The starting design is a 65-residue minibinder with three helices, and it has no reliably predicted placement on its target, the thiosulfate sulfurtransferase GlpE from Thermodesulfobacteriota. Every structure and every statement about binding here comes from computation, not experiment.

Target sequence: MAMQSCPHRIFILNVRHVGEGMNATITPQELQDMLAANTATVCDVRRLADYEADPRTIPGAAWHDPDQVDEWAAQLPKDKPVAIYCVRGGSVSKSVQAALGQKGFDVQYVEGGLAAWDEAHK

Starting binder sequence: SIRDVIRRIKDWIRENGGGVSEEEYSRLARELVYEYFEGDEDYDEEDKEYLVQMVLERIRDWLNQ

The predicted pose of the binder on its target:
């Protein structure tokens, strides 16, 4: 009597690995670990005004205008996760994360942004 | 641009013979930054205040050479 077999446990999975809100943020320490291991593309997405006022970036990051995500996102490797940061990890980071997520990137943003990074590296 | 805001503050200080107090150029910096954001709905007050402080730090650094 073989009535207990479960022949349909295998399901063809769509290649969707990004859940809403899951792993949305990283800490400054997690970013530091990613930079040391070179395991993520790191983007400074501070608005132009903030970047112009303080034009340094976290070492290893490149500044990208958050108002031009469509343009620069096309230049990013899609097979590598993206870590972004803005000044404080607020609306700009959330907006850019959403835009990059819609383009298929695995995206996290730094909780507390550059301000938290600076505090952690005093 | 914020680069232009910074330049205008420097020019204003120079035109006043460099005798401008920090209170005076701080008032100007705040006015110009908020003018820059006039009509902008995406910046909250914390973001604007942070930018004012960064502009002021640039001016202070420039005054100290």
């Amino acid at each position: 009597m073989a009535m207990q077999s479960c022949p349909h446990r295998i399901f063809i999975l769509n290649v969707r690995h990004v859940g809403e809100g899951m792993n949305a943020t990283i800490t400054p320490q997690e970013l530091q670990d990613m930079l040391a291991a070179n395991t993520a593309t790191v983007c400074d997405v501070r608005r132009l005004a903030d970047y112009e006022a303080d034009p340094r970036t976290i070492p290893g990051a490149a500044w990208h205008d958050p108002d031009q995500v469509d343009e620069w996102a096309a230049q990013l490797p899609k097979d590598k996760p993206v870590a972004i940061y803005c000044v404080r990890g607020g609306s700009v980071s959330k907006s850019v994360q959403a835009a990059l997520g819609q383009k298929g990137f695995d995206v996290q943003y730094v909780e507390g942004g550059l301000a938290a990074w600076d505090e952690a590296h005093k | 641009s914020i680069r232009d805001v910074i330049r205008r503050i420097k020019d204003w200080i120079r035109e006043n013979g460099g005798g401008v107090s920090e209170e005076e150029y701080s008032r100007l910096a705040r006015e110009l930054v908020y003018e820059y954001f006039e009509g902008d709905e995406d910046y909250d007050e914390e973001d604007k205040e942070y930018l004012v402080q960064m502009v002021l730090e640039r001016i202070r650094d420039w005054l100290n050479q």

Each mutant is made from, and compared with, the current lead, meaning the best design up to that point. The starting design is the first to hold that place.

Changing binder aspartate 47 to leucine, in helix 3, gives a predicted loss. The substitution trades a negative charge for a hydrophobic group, but neither version is placed reliably enough for contacts to explain the result. Asp47 stays.

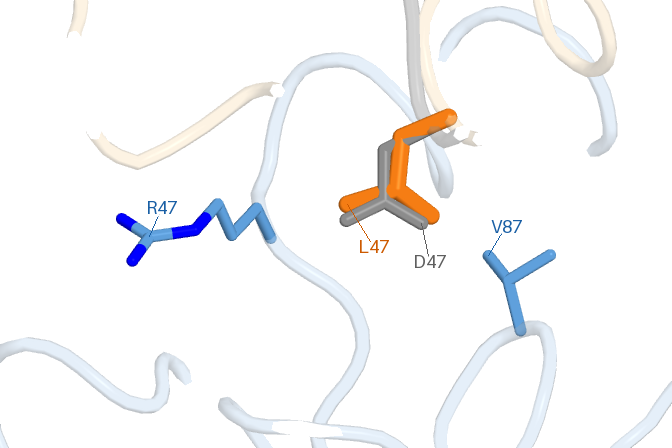
Binder aspartate 47 to leucine, with the old side chain in gray, the new one in orange, and target Arg47 and Val87 in blue. Here and below, any dashes link polar atoms that lie close in one sampled model; the discussion ignores those that don't recur across predictions.

In helix 1 of the binder, arginine 3 to tyrosine is also a predicted loss. With an aromatic ring in place of the flexible, positive side chain, the binding mode remains uncertain, so no particular interaction can be blamed.

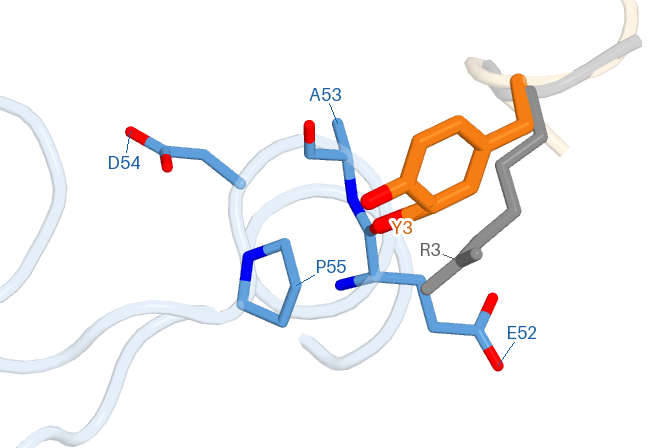
Binder arginine 3 to tyrosine near target Glu52, Ala53, Asp54 and Pro55, with the old binder superimposed on the new pose.

A predicted loss follows the substitution of tyrosine 43 to phenylalanine, in the binder loop between helices 2 and 3. Only a hydroxyl group is removed, which suggests that it is useful, although neither model is dependable enough to identify a partner for it.

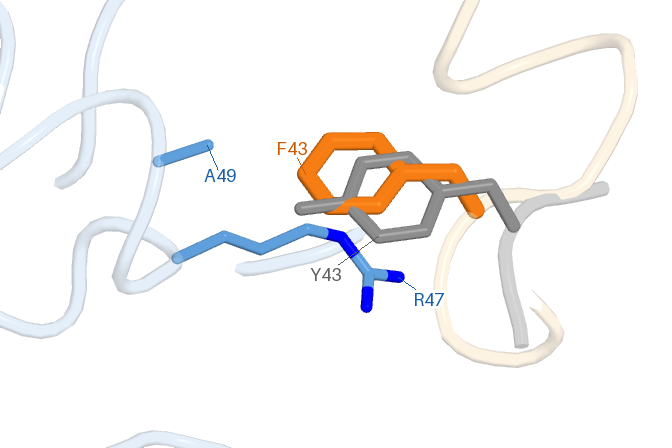
Binder tyrosine 43 to phenylalanine near target Arg47 and Ala49, with the old binder superimposed on the new pose.

The mutant carrying phenylalanine 37 to arginine, in binder helix 2, shows a predicted loss. An aromatic side chain gives way to a charged one and the binder still finds no settled position, leaving the cause unresolved.

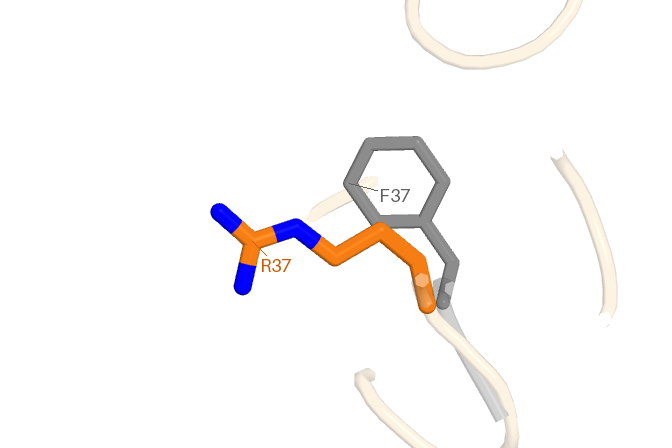
Binder phenylalanine 37 to arginine, with the old binder superimposed on the new pose and no target residue near enough to draw.

Combining isoleucine 2 to histidine in binder helix 1 with tyrosine 50 to asparagine in helix 3 produces a predicted loss. Both substitutions increase polarity, but their effects cannot be separated, and there is no trustworthy interface to inspect. The starting design remains the current lead.

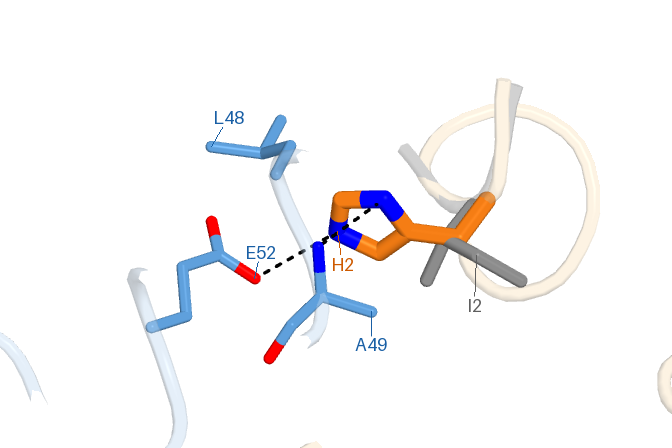
Binder isoleucine 2 to histidine near target Leu48, Ala49 and Glu52, with the old binder superimposed on the new pose.

Changing binder isoleucine 2 to methionine gives a large predicted gain. The binder now adopts a well-defined position, with Met2 resting against target Ala49 and Ala53 and making a backbone hydrogen bond to target Glu52. The two alanines lie about a helical turn apart and offer a shallow nonpolar patch, which the long, flexible methionine probably covers better than branched isoleucine or more polar histidine. This mutant becomes the current lead.

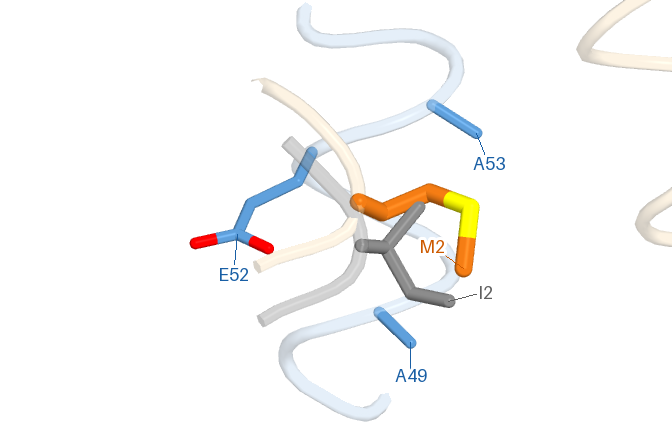
Binder isoleucine 2 to methionine, with target Ala49, Glu52 and Ala53.

In binder helix 3, tyrosine 50 to aspartate brings a predicted loss. The tyrosine lies against target Val87, whereas the aspartate forms a salt bridge with target Arg88. Elsewhere, binder Met54 gains contact with target Asp50, and binder Asp47 loses its own bridge to Arg88. In this background, exchanging one salt bridge for another apparently does not repay the loss of the ring, and Tyr50 is retained.

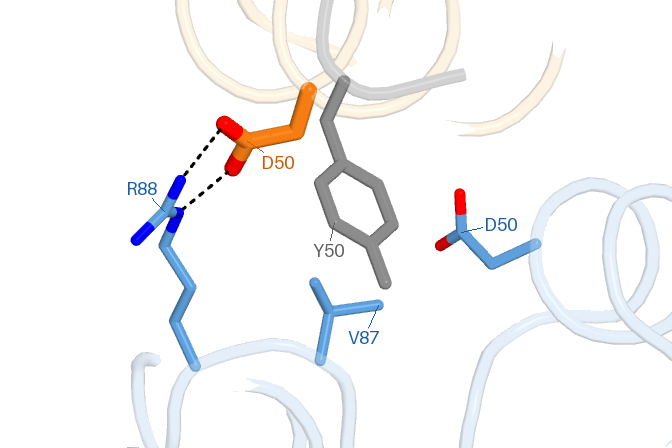
Binder tyrosine 50 to aspartate, with target Asp50, Val87 and Arg88.

Predicted binding is essentially unchanged by binder arginine 3 to lysine. Both side chains lie against target Glu52, and both are long and positive, which plausibly suits that acidic neighbor. The current lead keeps Arg3.

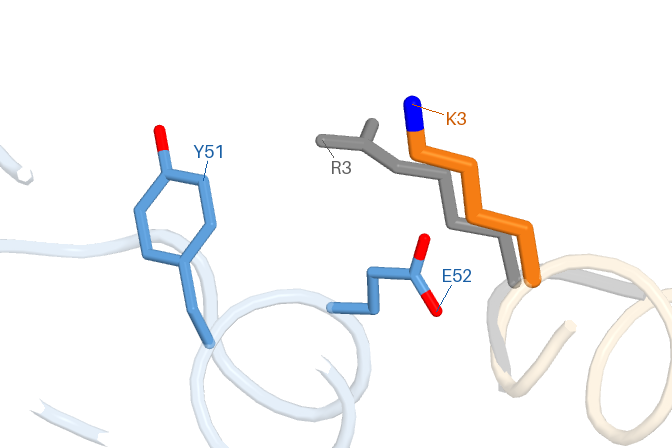
Binder arginine 3 to lysine, with target Tyr51 and Glu52.

Binder tyrosine 50 to serine causes a large predicted loss. The ring that meets target Val87 is gone, and the whole binder can no longer be placed with confidence. Serine offers neither the bulk of tyrosine nor the charge of aspartate, which may be why it fares worse than either.

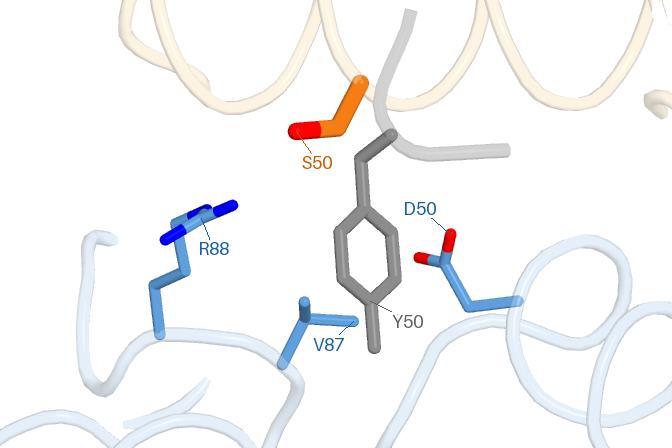
Binder tyrosine 50 to serine, with target Asp50, Val87 and Arg88.

In the binder loop, aspartate 42 to leucine results in a predicted loss. Asp42 makes a backbone hydrogen bond to target Arg47, which the leucine only grazes, and a new contact between binder Met54 and target Asp54 does not compensate. An acidic side chain may help hold this loop near the positive arginine, even though the bond itself involves the backbone.

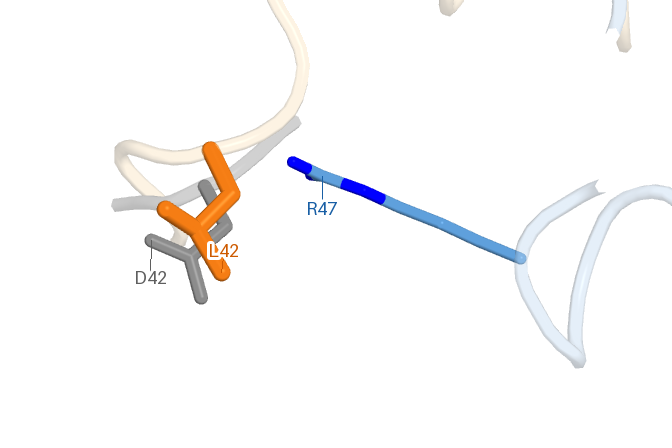
Binder aspartate 42 to leucine, with target Arg47.

Together, methionine 54 to alanine and glutamate 57 to asparagine, both in binder helix 3, yield a predicted gain. The contacts explain little: Met54 brushes target Ala53 and Asp54, Ala54 brushes only Ala53, and position 57 has no consistent partner in either form. Less bulk, or less negative charge near an acidic stretch of the target, could help, but neither substitution can be credited alone. Both pass into the current lead.

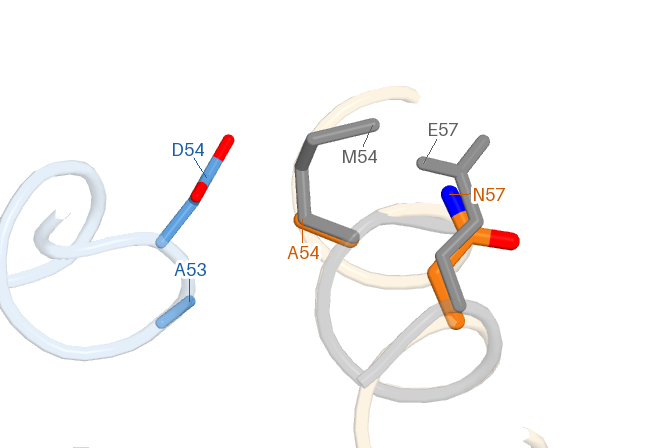
Binder methionine 54 to alanine and glutamate 57 to asparagine, with target Ala53 and Asp54.

Glutamate 46 to glutamine, in binder helix 3, is predicted to be neutral. Either side chain lies along target Arg88, with a hydrogen bond from the glutamine replacing the glutamate's salt bridge. A polar contact therefore seems sufficient here without a charge. Glu46 is kept.

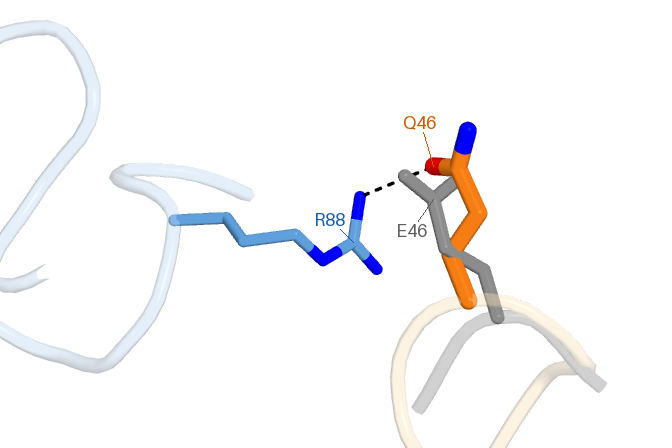
Binder glutamate 46 to glutamine, with target Arg88.

Made in the lead that contains Ala54 and Asn57, binder tyrosine 50 to aspartate gives a predicted gain. The tyrosine's contacts with target Val87 and Ala115 give way to close packing and a salt bridge with target Arg88. Binder Glu46 stops packing against that arginine and binder Asp47 again loses its bridge to it, but binder Ile6 now meets target Ala53, and binder Arg58 meets target Pro55.

The same substitution is thus unfavorable in one background and favorable in another, and the two differ only at binder positions 54 and 57. A reasonable inference is that those changes let the binder settle differently against the target once the bulky ring is removed. Asp50 joins the current lead.

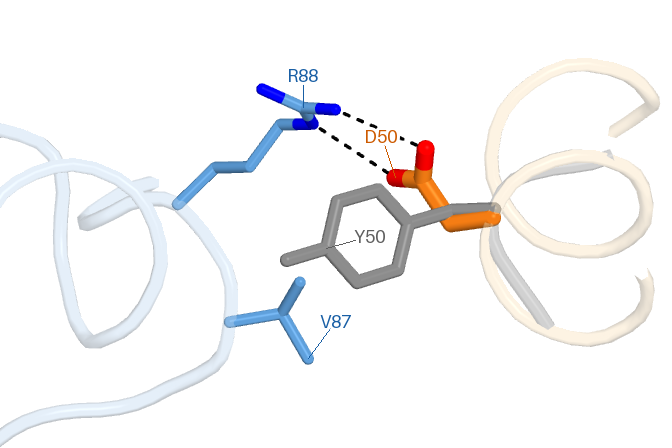
Binder tyrosine 50 to aspartate near target Val87 and Arg88, with the old binder superimposed on the new pose.

Binder aspartate 42 to glutamate leaves predicted binding about level. The backbone hydrogen bond to target Arg47 persists, while the longer side chain brings its negative charge close to target Asp67 at no evident net cost. Alongside the leucine mutant, this suggests that either acid can support the loop contact. Asp42 stays.

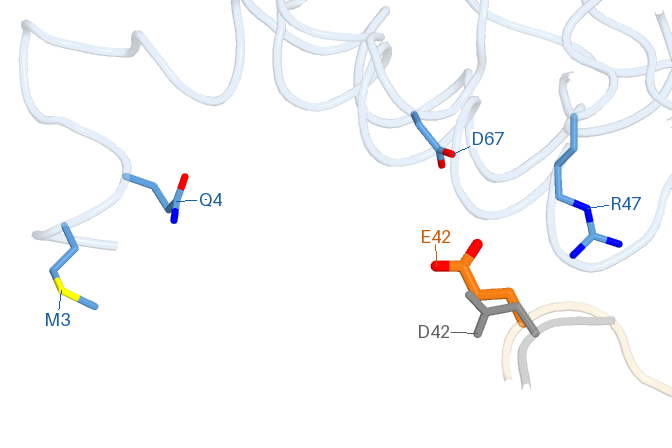
Binder aspartate 42 to glutamate, with target Met3, Gln4, Arg47 and Asp67.

Pairing aspartate 47 to glutamate with leucine 51 to asparagine, in binder helix 3, leads to a large predicted loss. In the current lead, Asp47 forms a salt bridge with target Arg47, and Leu51 sits against target Ala49 and Asp50; the mutant has no dependable placement at all. Lengthening the acid may disturb the bridge, and a polar amide may be a poor replacement for leucine's nonpolar surface, but the two effects are not separated. Neither substitution is kept.

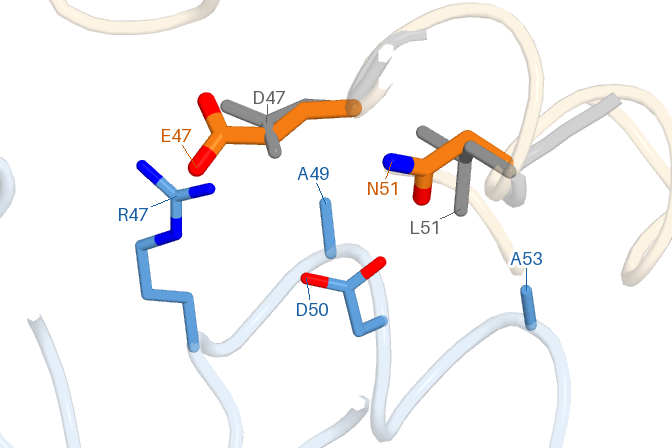
Binder aspartate 47 to glutamate and leucine 51 to asparagine near target Arg47, Ala49, Asp50 and Ala53, with the mutant superimposed on the earlier design's pose.

In binder helix 2, phenylalanine 37 to leucine produces a predicted gain. The phenylalanine only skims target Ala49 and the leucine has no persistent target contact, so direct interactions do not account for it. Since arginine is unfavorable here in the starting design, a smaller side chain that is still hydrophobic may suit the binder's own packing. Leu37 is carried forward.

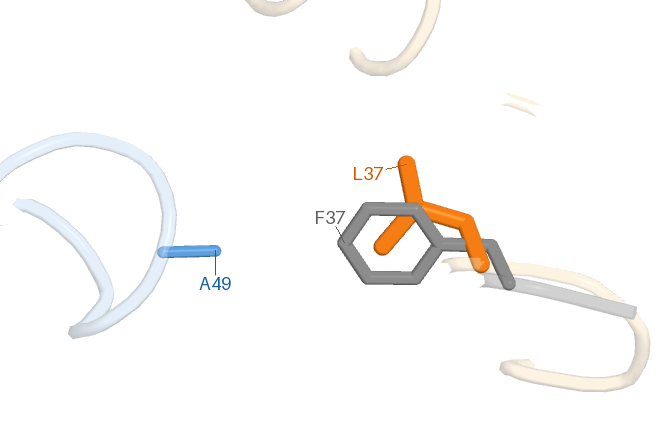
Binder phenylalanine 37 to leucine, with target Ala49.

This mutant is the best design overall, with a confidently modelled interface and a large predicted gain over the start. It carries isoleucine 2 to methionine, phenylalanine 37 to leucine, tyrosine 50 to aspartate, methionine 54 to alanine and glutamate 57 to asparagine.

Final binder sequence: SMRDVIRRIKDWIRENGGGVSEEEYSRLARELVYEYLEGDEDYDEEDKEDLVQAVLNRIRDWLNQ

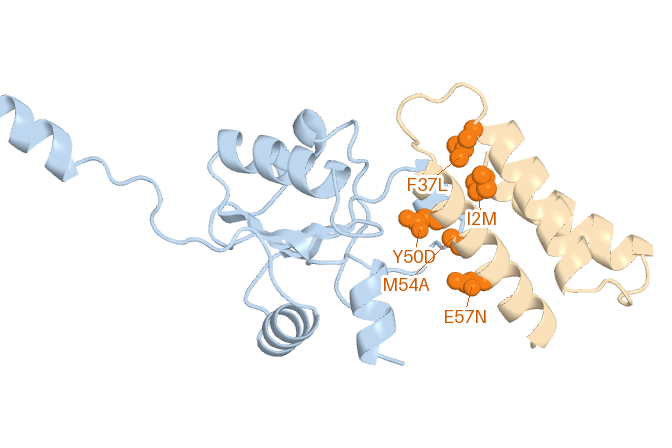
The whole final complex, with the target in pale blue, the binder in pale orange, and side chains that differ from the start as orange spheres.

The predictions favor a binder that covers the small nonpolar patch at target Ala49 and Ala53 and pairs with the charges around it. On the patch, they favor methionine at binder position 2, supported by Ile6 against target Ala53 and Leu51 against target Ala49 and Asp50. At its edge, binder Arg3 forms a salt bridge with target Glu52, although lysine appears to serve about as well at that position, and binder Arg58 hydrogen bonds to the backbone of target Glu52 and Ala53.

Facing the target's two loop arginines, acidic side chains are favored. Target Arg47 receives a salt bridge from binder Asp47, a backbone hydrogen bond from binder position 42, where either acid is accepted, and packing from binder Tyr43, which also hydrogen bonds to target Asp50. Binder Asp50 pairs with target Arg88 and lies against target Val87, but it outperforms tyrosine only in the background containing Ala54 and Asn57. Away from direct contact, leucine is preferred at binder position 37.

The predictions argue against serine at binder position 50, leucine at 42, and the combination of glutamate at 47 with asparagine at 51. On the less informative evidence of mutants without a defined placement, they also disfavor leucine at 47, phenylalanine at 43, tyrosine at 3, arginine at 37, and histidine at 2 together with asparagine at 50.